Substitutions in a minibinder against an XRE family transcriptional regulator

The target is an XRE family transcriptional regulator from Spirochaetota, or possibly one domain of it.

Target sequence: MLAVVKKPHIEISGDNIPSKLIKFLTDNYKKVEIINDDDILVDITKTSWYLENASTMSKPGDILKRYRKRAGLSQKELGDKLGIAKQNISAMERGTRGISKANAHKLAELFKTSPAKFI

Starting binder sequence: SPADELEDIIDKYYGRALRENGGMMTLKELKEFLDELETFDEEHGVVDPNLLRDVRQLIEENR

Predicted starting complex, target first:
Amino acid sequence: MLAVVKKPHIEISGDNIPSKLIKFLTDNYKKVEIINDDDILVDITKTSWYLENASTMSKPGDILKRYRKRAGLSQKELGDKLGIAKQNISAMERGTRGISKANAHKLAELFKTSPAKFI
Amino acid sequence: SPADELEDIIDKYYGRALRENGGMMTLKELKEFLDELETFDEEHGVVDPNLLRDVRQLIEENR
């Protein structure tokens, strides 16, 4: 939680700011903003870690390709197991086609992992 | 394996933010992410120190 007074500029942050303190601020200052941690958005794309690792971060299609190759399956063989064409597997792996929830669950069962990895 | 589990943690927070929220994470989610990373690193010792440093810095900057 963050409490911000604009004039004078006062910022108070903490996990459990007492309600008496919040009331004191709102009673004594005209412009008080109360911002919860759920309301604060942080840009995670500008960190050094992300800039260095973004190109190698696994996307659902990358995860699919990794599990397929570990299982020794061609795209055709995987497509046969899912009842879909090889071209759809290829598009899923490239990220140009989404992986449906139904296919994600089939993949999770086949590879003994979580369907969340493919969504 | 620990490597796969770590990748699941990173995807749960970073991957989700990129796919669903334009590369934005709430400060609450960021604190939860750090807690999961630190807990995992205490058990397995495999978390990139640069990831831990950057997540801690983001939290501090937005405190």
């Amino acid at each position: 939680m963050l409490a911000v007074v604009k004039k004078p500029h006062i910022e108070i942050s903490g996990d459990n700011i007492p309600s008496k303190l919040i009331k004191f601020l709102t009673d004594n200052y005209k412009k008080v903003e109360i911002i919860n941690d759920d309301d604060i958005l942080v840009d995670i794309t500008k960190t050094s870690w992300y800039l260095e690792n973004a190109s190698t971060m696994s996307k659902p299609g990358d995860i699919l390709k990794r599990y397929r190759k570990r299982a020794g399956l061609s795209q055709k063989e995987l497509g046969d197991k899912l009842g879909i064409a090889k071209q759809n597997i290829s598009a899923m792996e490239r990220g140009t086609r989404g992986i449906s929830k139904a296919n994600a669950h089939k993949l999770a069962e086949l590879f003994k992992t979580s369907p969340a990895k493919f969504i | 394996s620990p490597a796969d589990e770590l990748e699941d943690i990173i995807d749960k927070y970073y991957g989700r933010a990129l796919r669903e929220n334009g590369g934005m994470m709430t400060l609450k989610e960021l604190k939860e992410f750090l807690d999961e990373l630190e807990t995992f690193d205490e058990e397995h010792g495999v978390v990139d120190p640069n990831l831990l440093r950057d997540v801690r810095q983001l939290i501090e900057e937005n405190r």

All structures and binding effects described here are computed rather than measured, and they may be mistaken.

1. The first candidate combines M25->F and N50->D and is predicted to weaken binding. In the starting design, which is the first template, binder M25 lies in a strand, pairing its backbone with target V42 and resting against target I44. N50, in helix 3, only grazes target W49. The candidate cannot be placed reliably, so its contacts are unknown. A rigid phenyl ring may fit poorly where flexible methionine sits, or a carboxylate may be unwelcome beside tryptophan.

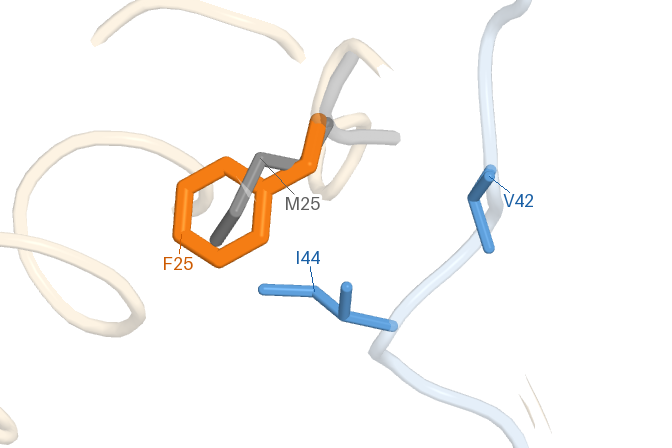
M25->F near target V42 and I44, with the old side chain gray, the new one orange and target residues blue. Dashes in these pictures mark polar contacts in a single prediction; the discussion ignores those that don't recur across predictions.

2. D8->T with L51->V is predicted to weaken binding relative to the starting design. Binder D8, in helix 1, makes marginal contact with target K117, while L51, in helix 3, leans on target W49. No dependable complex is obtained. Valine may be too short to cover the tryptophan, and both new residues are β-branched, which tends to disfavor helices.

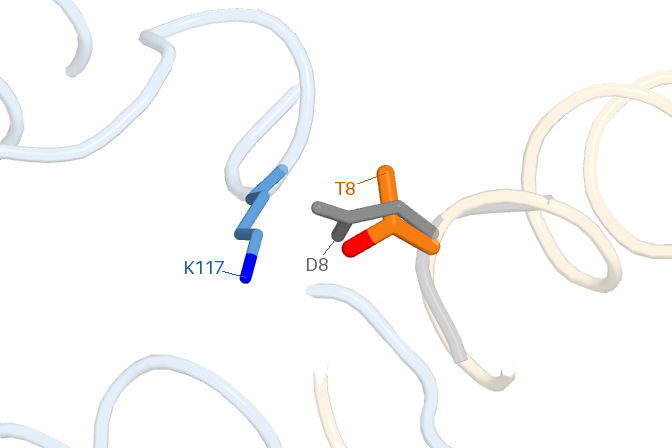
D8->T near target K117, with the candidate overlaid on the template's pose.

3. Pairing D54->R with R63->N is predicted to weaken binding sharply. Binder D54, in helix 3, sits against target T47 and hydrogen-bonds to the backbone of target S48 and W49. The terminal R63 only brushes target S13. The candidate's position is uncertain, but 54 is the likelier source of trouble, since a long arginine may not fit so close to the target backbone.

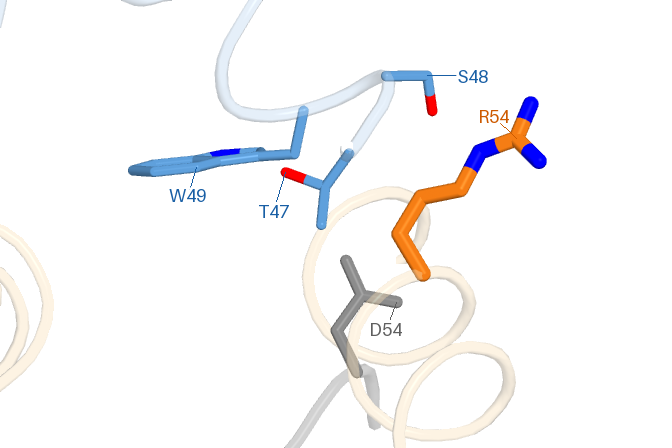
D54->R beside target T47, S48 and W49.

4. The substitutions E7->K and N50->V are predicted to strengthen binding, and this candidate becomes the template. In helix 1, binder E7 gives up a hydrogen bond to target S58 and a salt bridge to target R66, and K7 scarcely reaches either. Binder D4 now lies against R66. V50 settles on target W49, which the asparagine only grazed. Nonpolar cover for the indole ring is a plausible source of the gain, although the two substitutions are not tested separately.

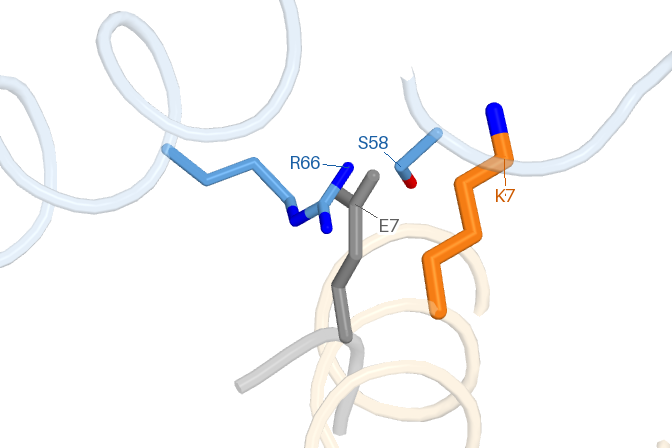
E7->K near target S58 and R66.

5. With L27->E and R53->V, binding is predicted to weaken. Binder L27, in helix 2, rests against target D37 and I40 and forms backbone hydrogen bonds with both. E27 keeps the bond to I40 but lies against target D38 instead. Binder T26 loses its contact with D38, and K28 detaches from D37. A carboxylate probably suits this acidic patch less well than leucine does. In helix 3, V53 loses only a faint contact with target S48.

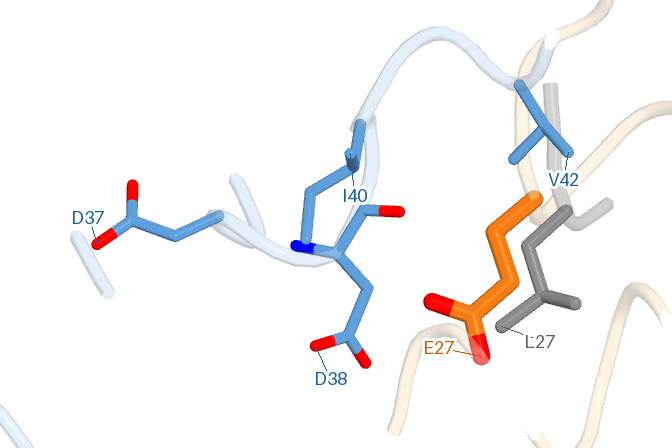
L27->E among target D37, D38, I40 and V42.

6. A candidate carrying D8->Q, L18->R, D48->F and N62->M is predicted to weaken binding severely. In the current template, binder D8 forms salt bridges with target R66 and R70, and L18, also in helix 1, lies against target I44, Y50 and M57. Loop residue D48 touches target W49, and N62, in helix 3, touches target V42. Glutamine cannot preserve the salt bridges, but with four substitutions and no trustworthy complex, the loss cannot be assigned to one.

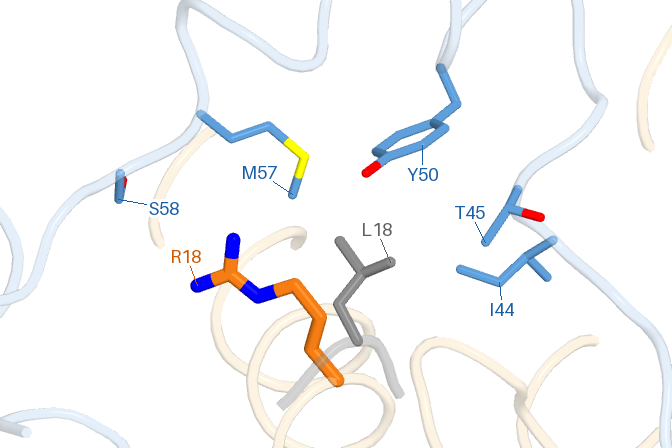
L18->R near target I44, Y50 and M57, with the candidate overlaid on the template's pose.

7. L51->I together with N62->D is predicted to weaken binding. Both helix 3 positions keep their partners, I51 against target W49 and D62 against target V42, while binder D48 loses contact with W49. The contacts explain little here. Isoleucine's different branching may alter the fit around the tryptophan, or a charge beside valine may be costly.

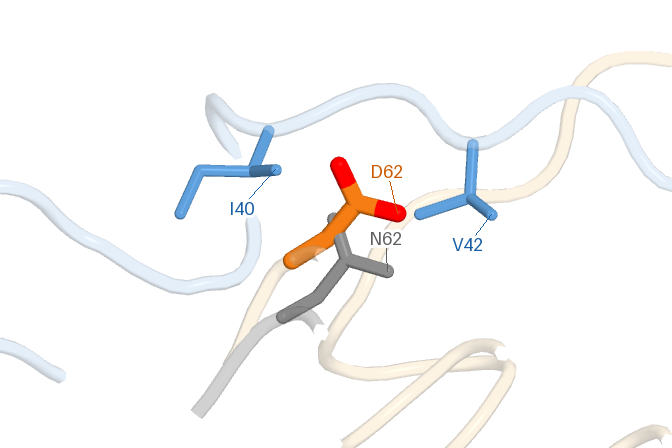
N62->D near target I40 and V42.

8. Combining L18->R with D54->S is predicted to strengthen binding, and both substitutions pass into the template. Binder R18 keeps leucine's contact with target M57, gives up I44 and Y50, and hydrogen-bonds to the backbone of target A54 and S58. Arginine can do this because it joins an aliphatic stem to a hydrogen-bond-donating tip. S54 lacks the aspartate's hydrogen bonds and only skims target T47 and W49, perhaps relieving the cost of burying a charge.

Elsewhere, binder D48 gains a hydrogen bond to target W49 and L27 reaches target V42, while Y14 loses its hydrogen bonds to target I44 and T47 and its contact with Y50. L18->R also appears in candidate 6, so its value may depend on the accompanying substitutions.

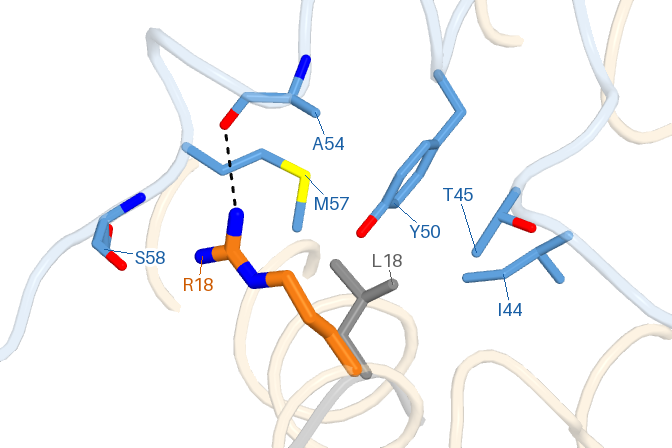
L18->R near target I44, Y50, A54, M57 and S58.

9. The set K7->R, R18->H, M24->K and M25->Q is predicted to weaken binding greatly. Binder K7 is peripheral, but R18 supplies the bonds to target A54 and S58, M24 lies along target L41, V42 and D43, and M25 covers target I44. The candidate has no well-defined bound position. Histidine is probably too short to stand in for arginine, and polar replacements in the strand may remove useful hydrophobic contact.

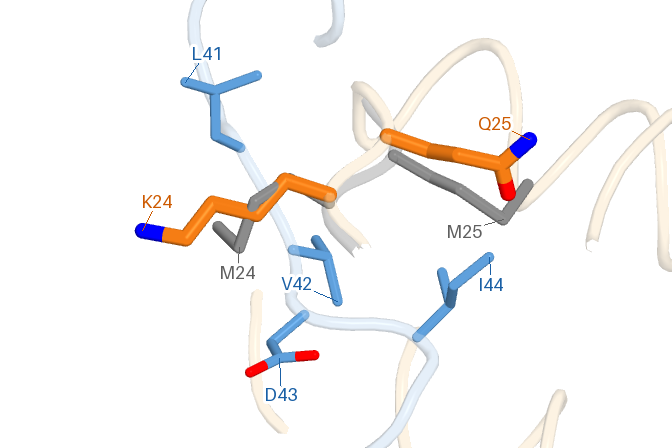
M24->K and M25->Q along target L41, V42, D43 and I44.

10. Y14->F, M25->R, T26->H and S54->I are together predicted to weaken binding by a wide margin. Binder Y14, in helix 1, contacts target I44 and W49. In the strand, M25 also meets I44 and T26 meets target D38, while S54 sits lightly by target T47 and W49. The new contacts cannot be established. A charge next to I44 and added bulk at position 54 are both possible causes.

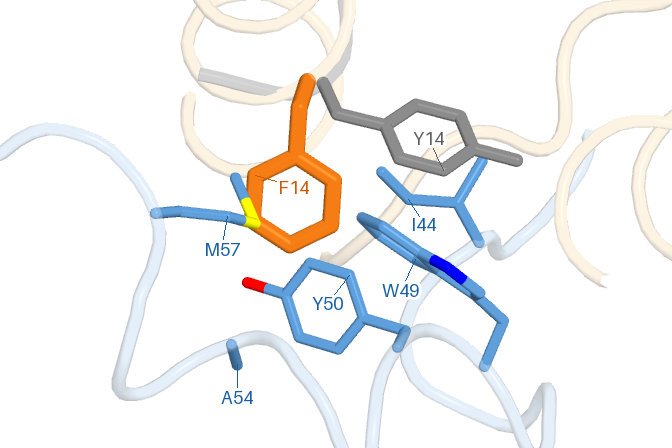
Y14->F near target I44, W49, Y50 and M57, with the candidate overlaid on the template's pose.

11. The pair P2->A and Y14->F is predicted to weaken binding. Binder position 2, at the start of helix 1, has no stable target contact either way, and F14 retains the tyrosine's contacts with target I44 and W49. Farther off, binder L27 loses target V42 and its backbone bond to D37, while L27, K28 and K31 form new contacts with target D38 and T26 leaves it. The tyrosine hydroxyl may matter, but it makes no hydrogen bond to the target in this template, so the reason is unclear.

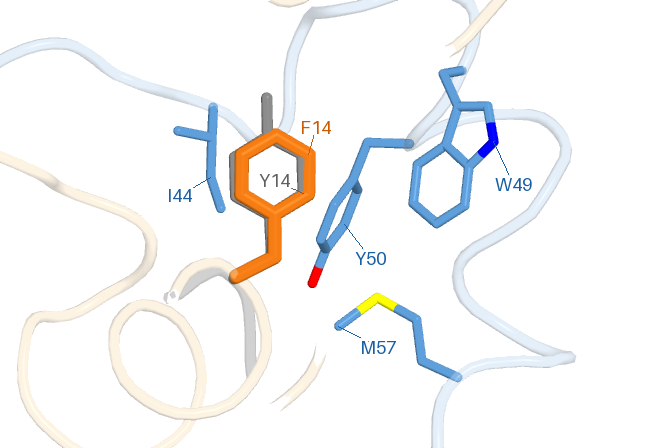
Y14->F among target I44, W49, Y50 and M57.

12. Four helix 1 substitutions, D8->N, G15->R, A17->L and R19->E, are predicted to weaken binding substantially. Binder D8 pairs with target R66 and R70, G15 and A17 lightly touch target M57 and I44 respectively, and R19 lies against the like-charged target K117. No reliable arrangement emerges. Glutamate might be expected to suit K117, but any benefit could be outweighed by neutralizing D8 or by crowding at positions 15 and 17.

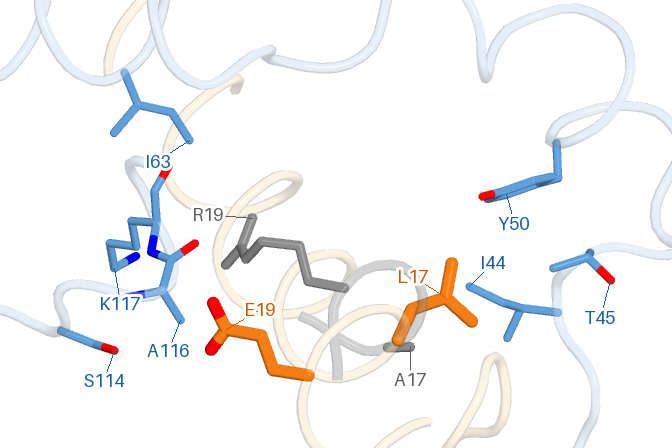
R19->E and A17->L near target K117, I44 and Y50, with the candidate overlaid on the template's pose.

13. Introducing P2->A, M24->L, L30->A and F40->L is predicted to strengthen binding, and all four are carried forward as the template. In the binder strand, L24 contacts only target D43, whereas methionine also reached L41 and V42. In helix 2, A30 largely withdraws from target V42. Binder positions 2 and 40 have no lasting target contact before or after.

Binder Y14 gains target M57 and S54 closes against target W49, while D48 loses its bond to W49 and L58 leaves target I44. The contacts do not clearly explain the gain, which may reflect a change in the binder's internal packing.

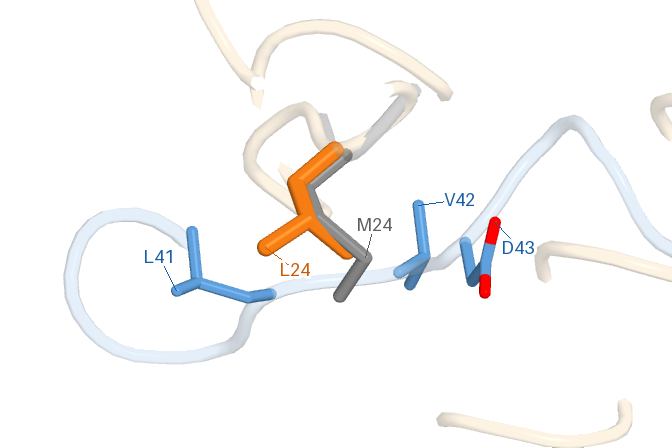
M24->L beside target L41, V42 and D43.

14. D4->E with S54->R is predicted to weaken binding markedly. Binder D4, in helix 1, lies against target R66, and S54 against target W49. The candidate cannot be positioned with any certainty. Glutamate preserves the charge at position 4, so suspicion falls on the arginine. As in candidates 3 and 10, a larger residue at 54 accompanies a large loss, suggesting that space there is tight.

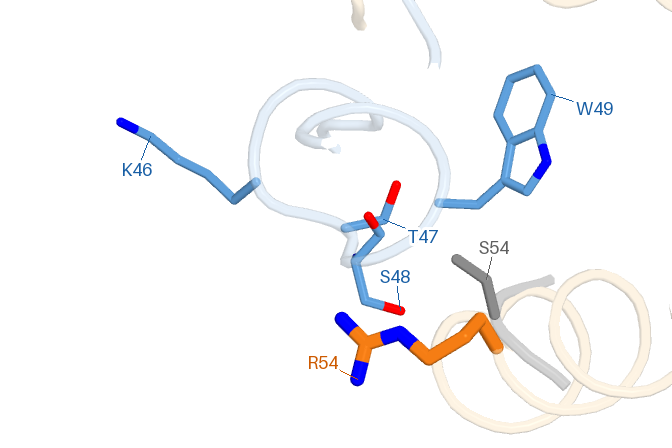
S54->R near target T47, S48 and W49, with the candidate overlaid on the template's pose.

15. The combination R19->K, L27->I, K28->Q and L51->V is predicted to weaken binding drastically. Binder R19 touches target K117, L27 lies against target D37, I40 and V42, K28 forms a salt bridge with target D38, and L51 rests on target W49. No credible complex is available for comparison. Although the substitutions look mild, they remove a charge that complements the acidic patch and replace two interface leucines with β-branched residues, and these costs may add up.

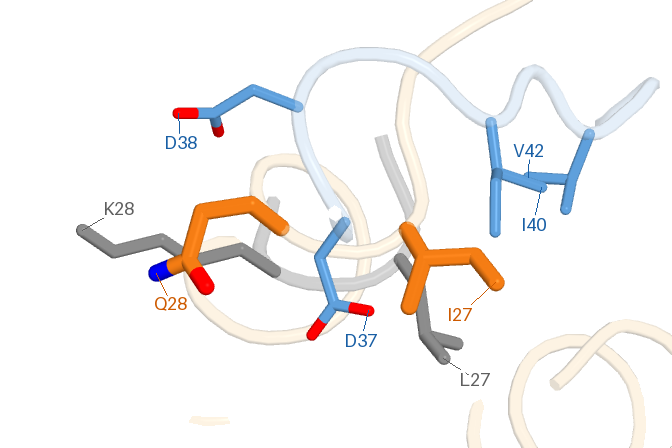
L27->I and K28->Q near target D37, D38, I40 and V42.

16. M25->L with V50->M is predicted to weaken binding, leaving the template unchanged. Binder L25 keeps the backbone bond to target V42 and the contact with I44, and M50 extends from target W49 to E52. Binder Y14 and R18 gain target Y50 and S54 bonds to the backbone of W49, but Y14 loses target M57 and L27 loses V42. The added contacts bring no net benefit, and the cause of the decline is not evident.

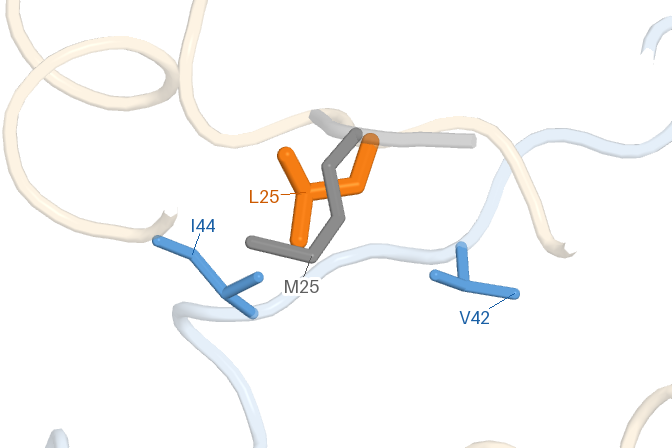
M25->L beside target V42 and I44.

The best design overall is candidate 13, which is predicted to bind far more strongly than the starting design and has a confidently modelled interface. It carries P2->A, E7->K, L18->R, M24->L, L30->A, F40->L, N50->V and D54->S.

Final binder sequence: SAADELKDIIDKYYGRARRENGGLMTLKEAKEFLDELETLDEEHGVVDPVLLRSVRQLIEENR

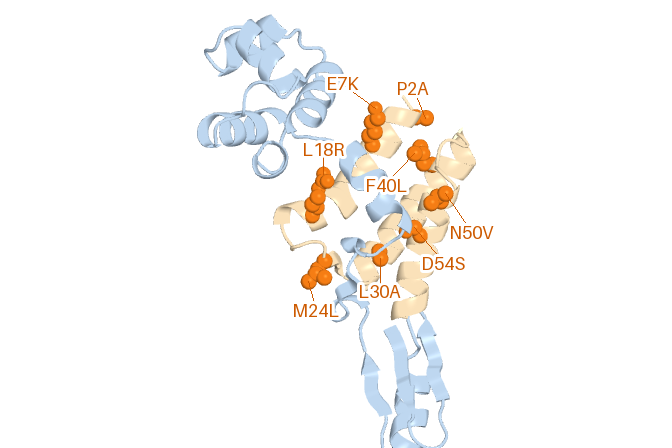
The final complex, with the target pale blue, the binder pale orange and side chains that differ from the start as orange spheres.

Because every candidate changes several residues, preferences at single positions remain inferences. The predictions favor a binder whose backbone at G23, M25, L27 and K28 pairs with target I44, V42, I40 and D37. Methionine at 25 and leucine at 27 supply nonpolar contact along this edge, and lysines at 28 and 31 complement target D38 and D37.

Around target W49, the predictions favor nonpolar cover from binder I10, V50 and L51, with a small serine at 54. Binder Y14 spans target I44, W49 and M57, L58 covers target V42 and T47, and arginine at 18 reaches the backbone of target A54. Aspartates at binder positions 8 and 11 meet the basic target residues R66, R70 and K117.

The substitutions to avoid, on these predictions, are bulky residues at binder position 54, β-branched residues at 51, an acid at 27, loss of the charge at 8, and replacement of M25 or Y14, even by a similar side chain.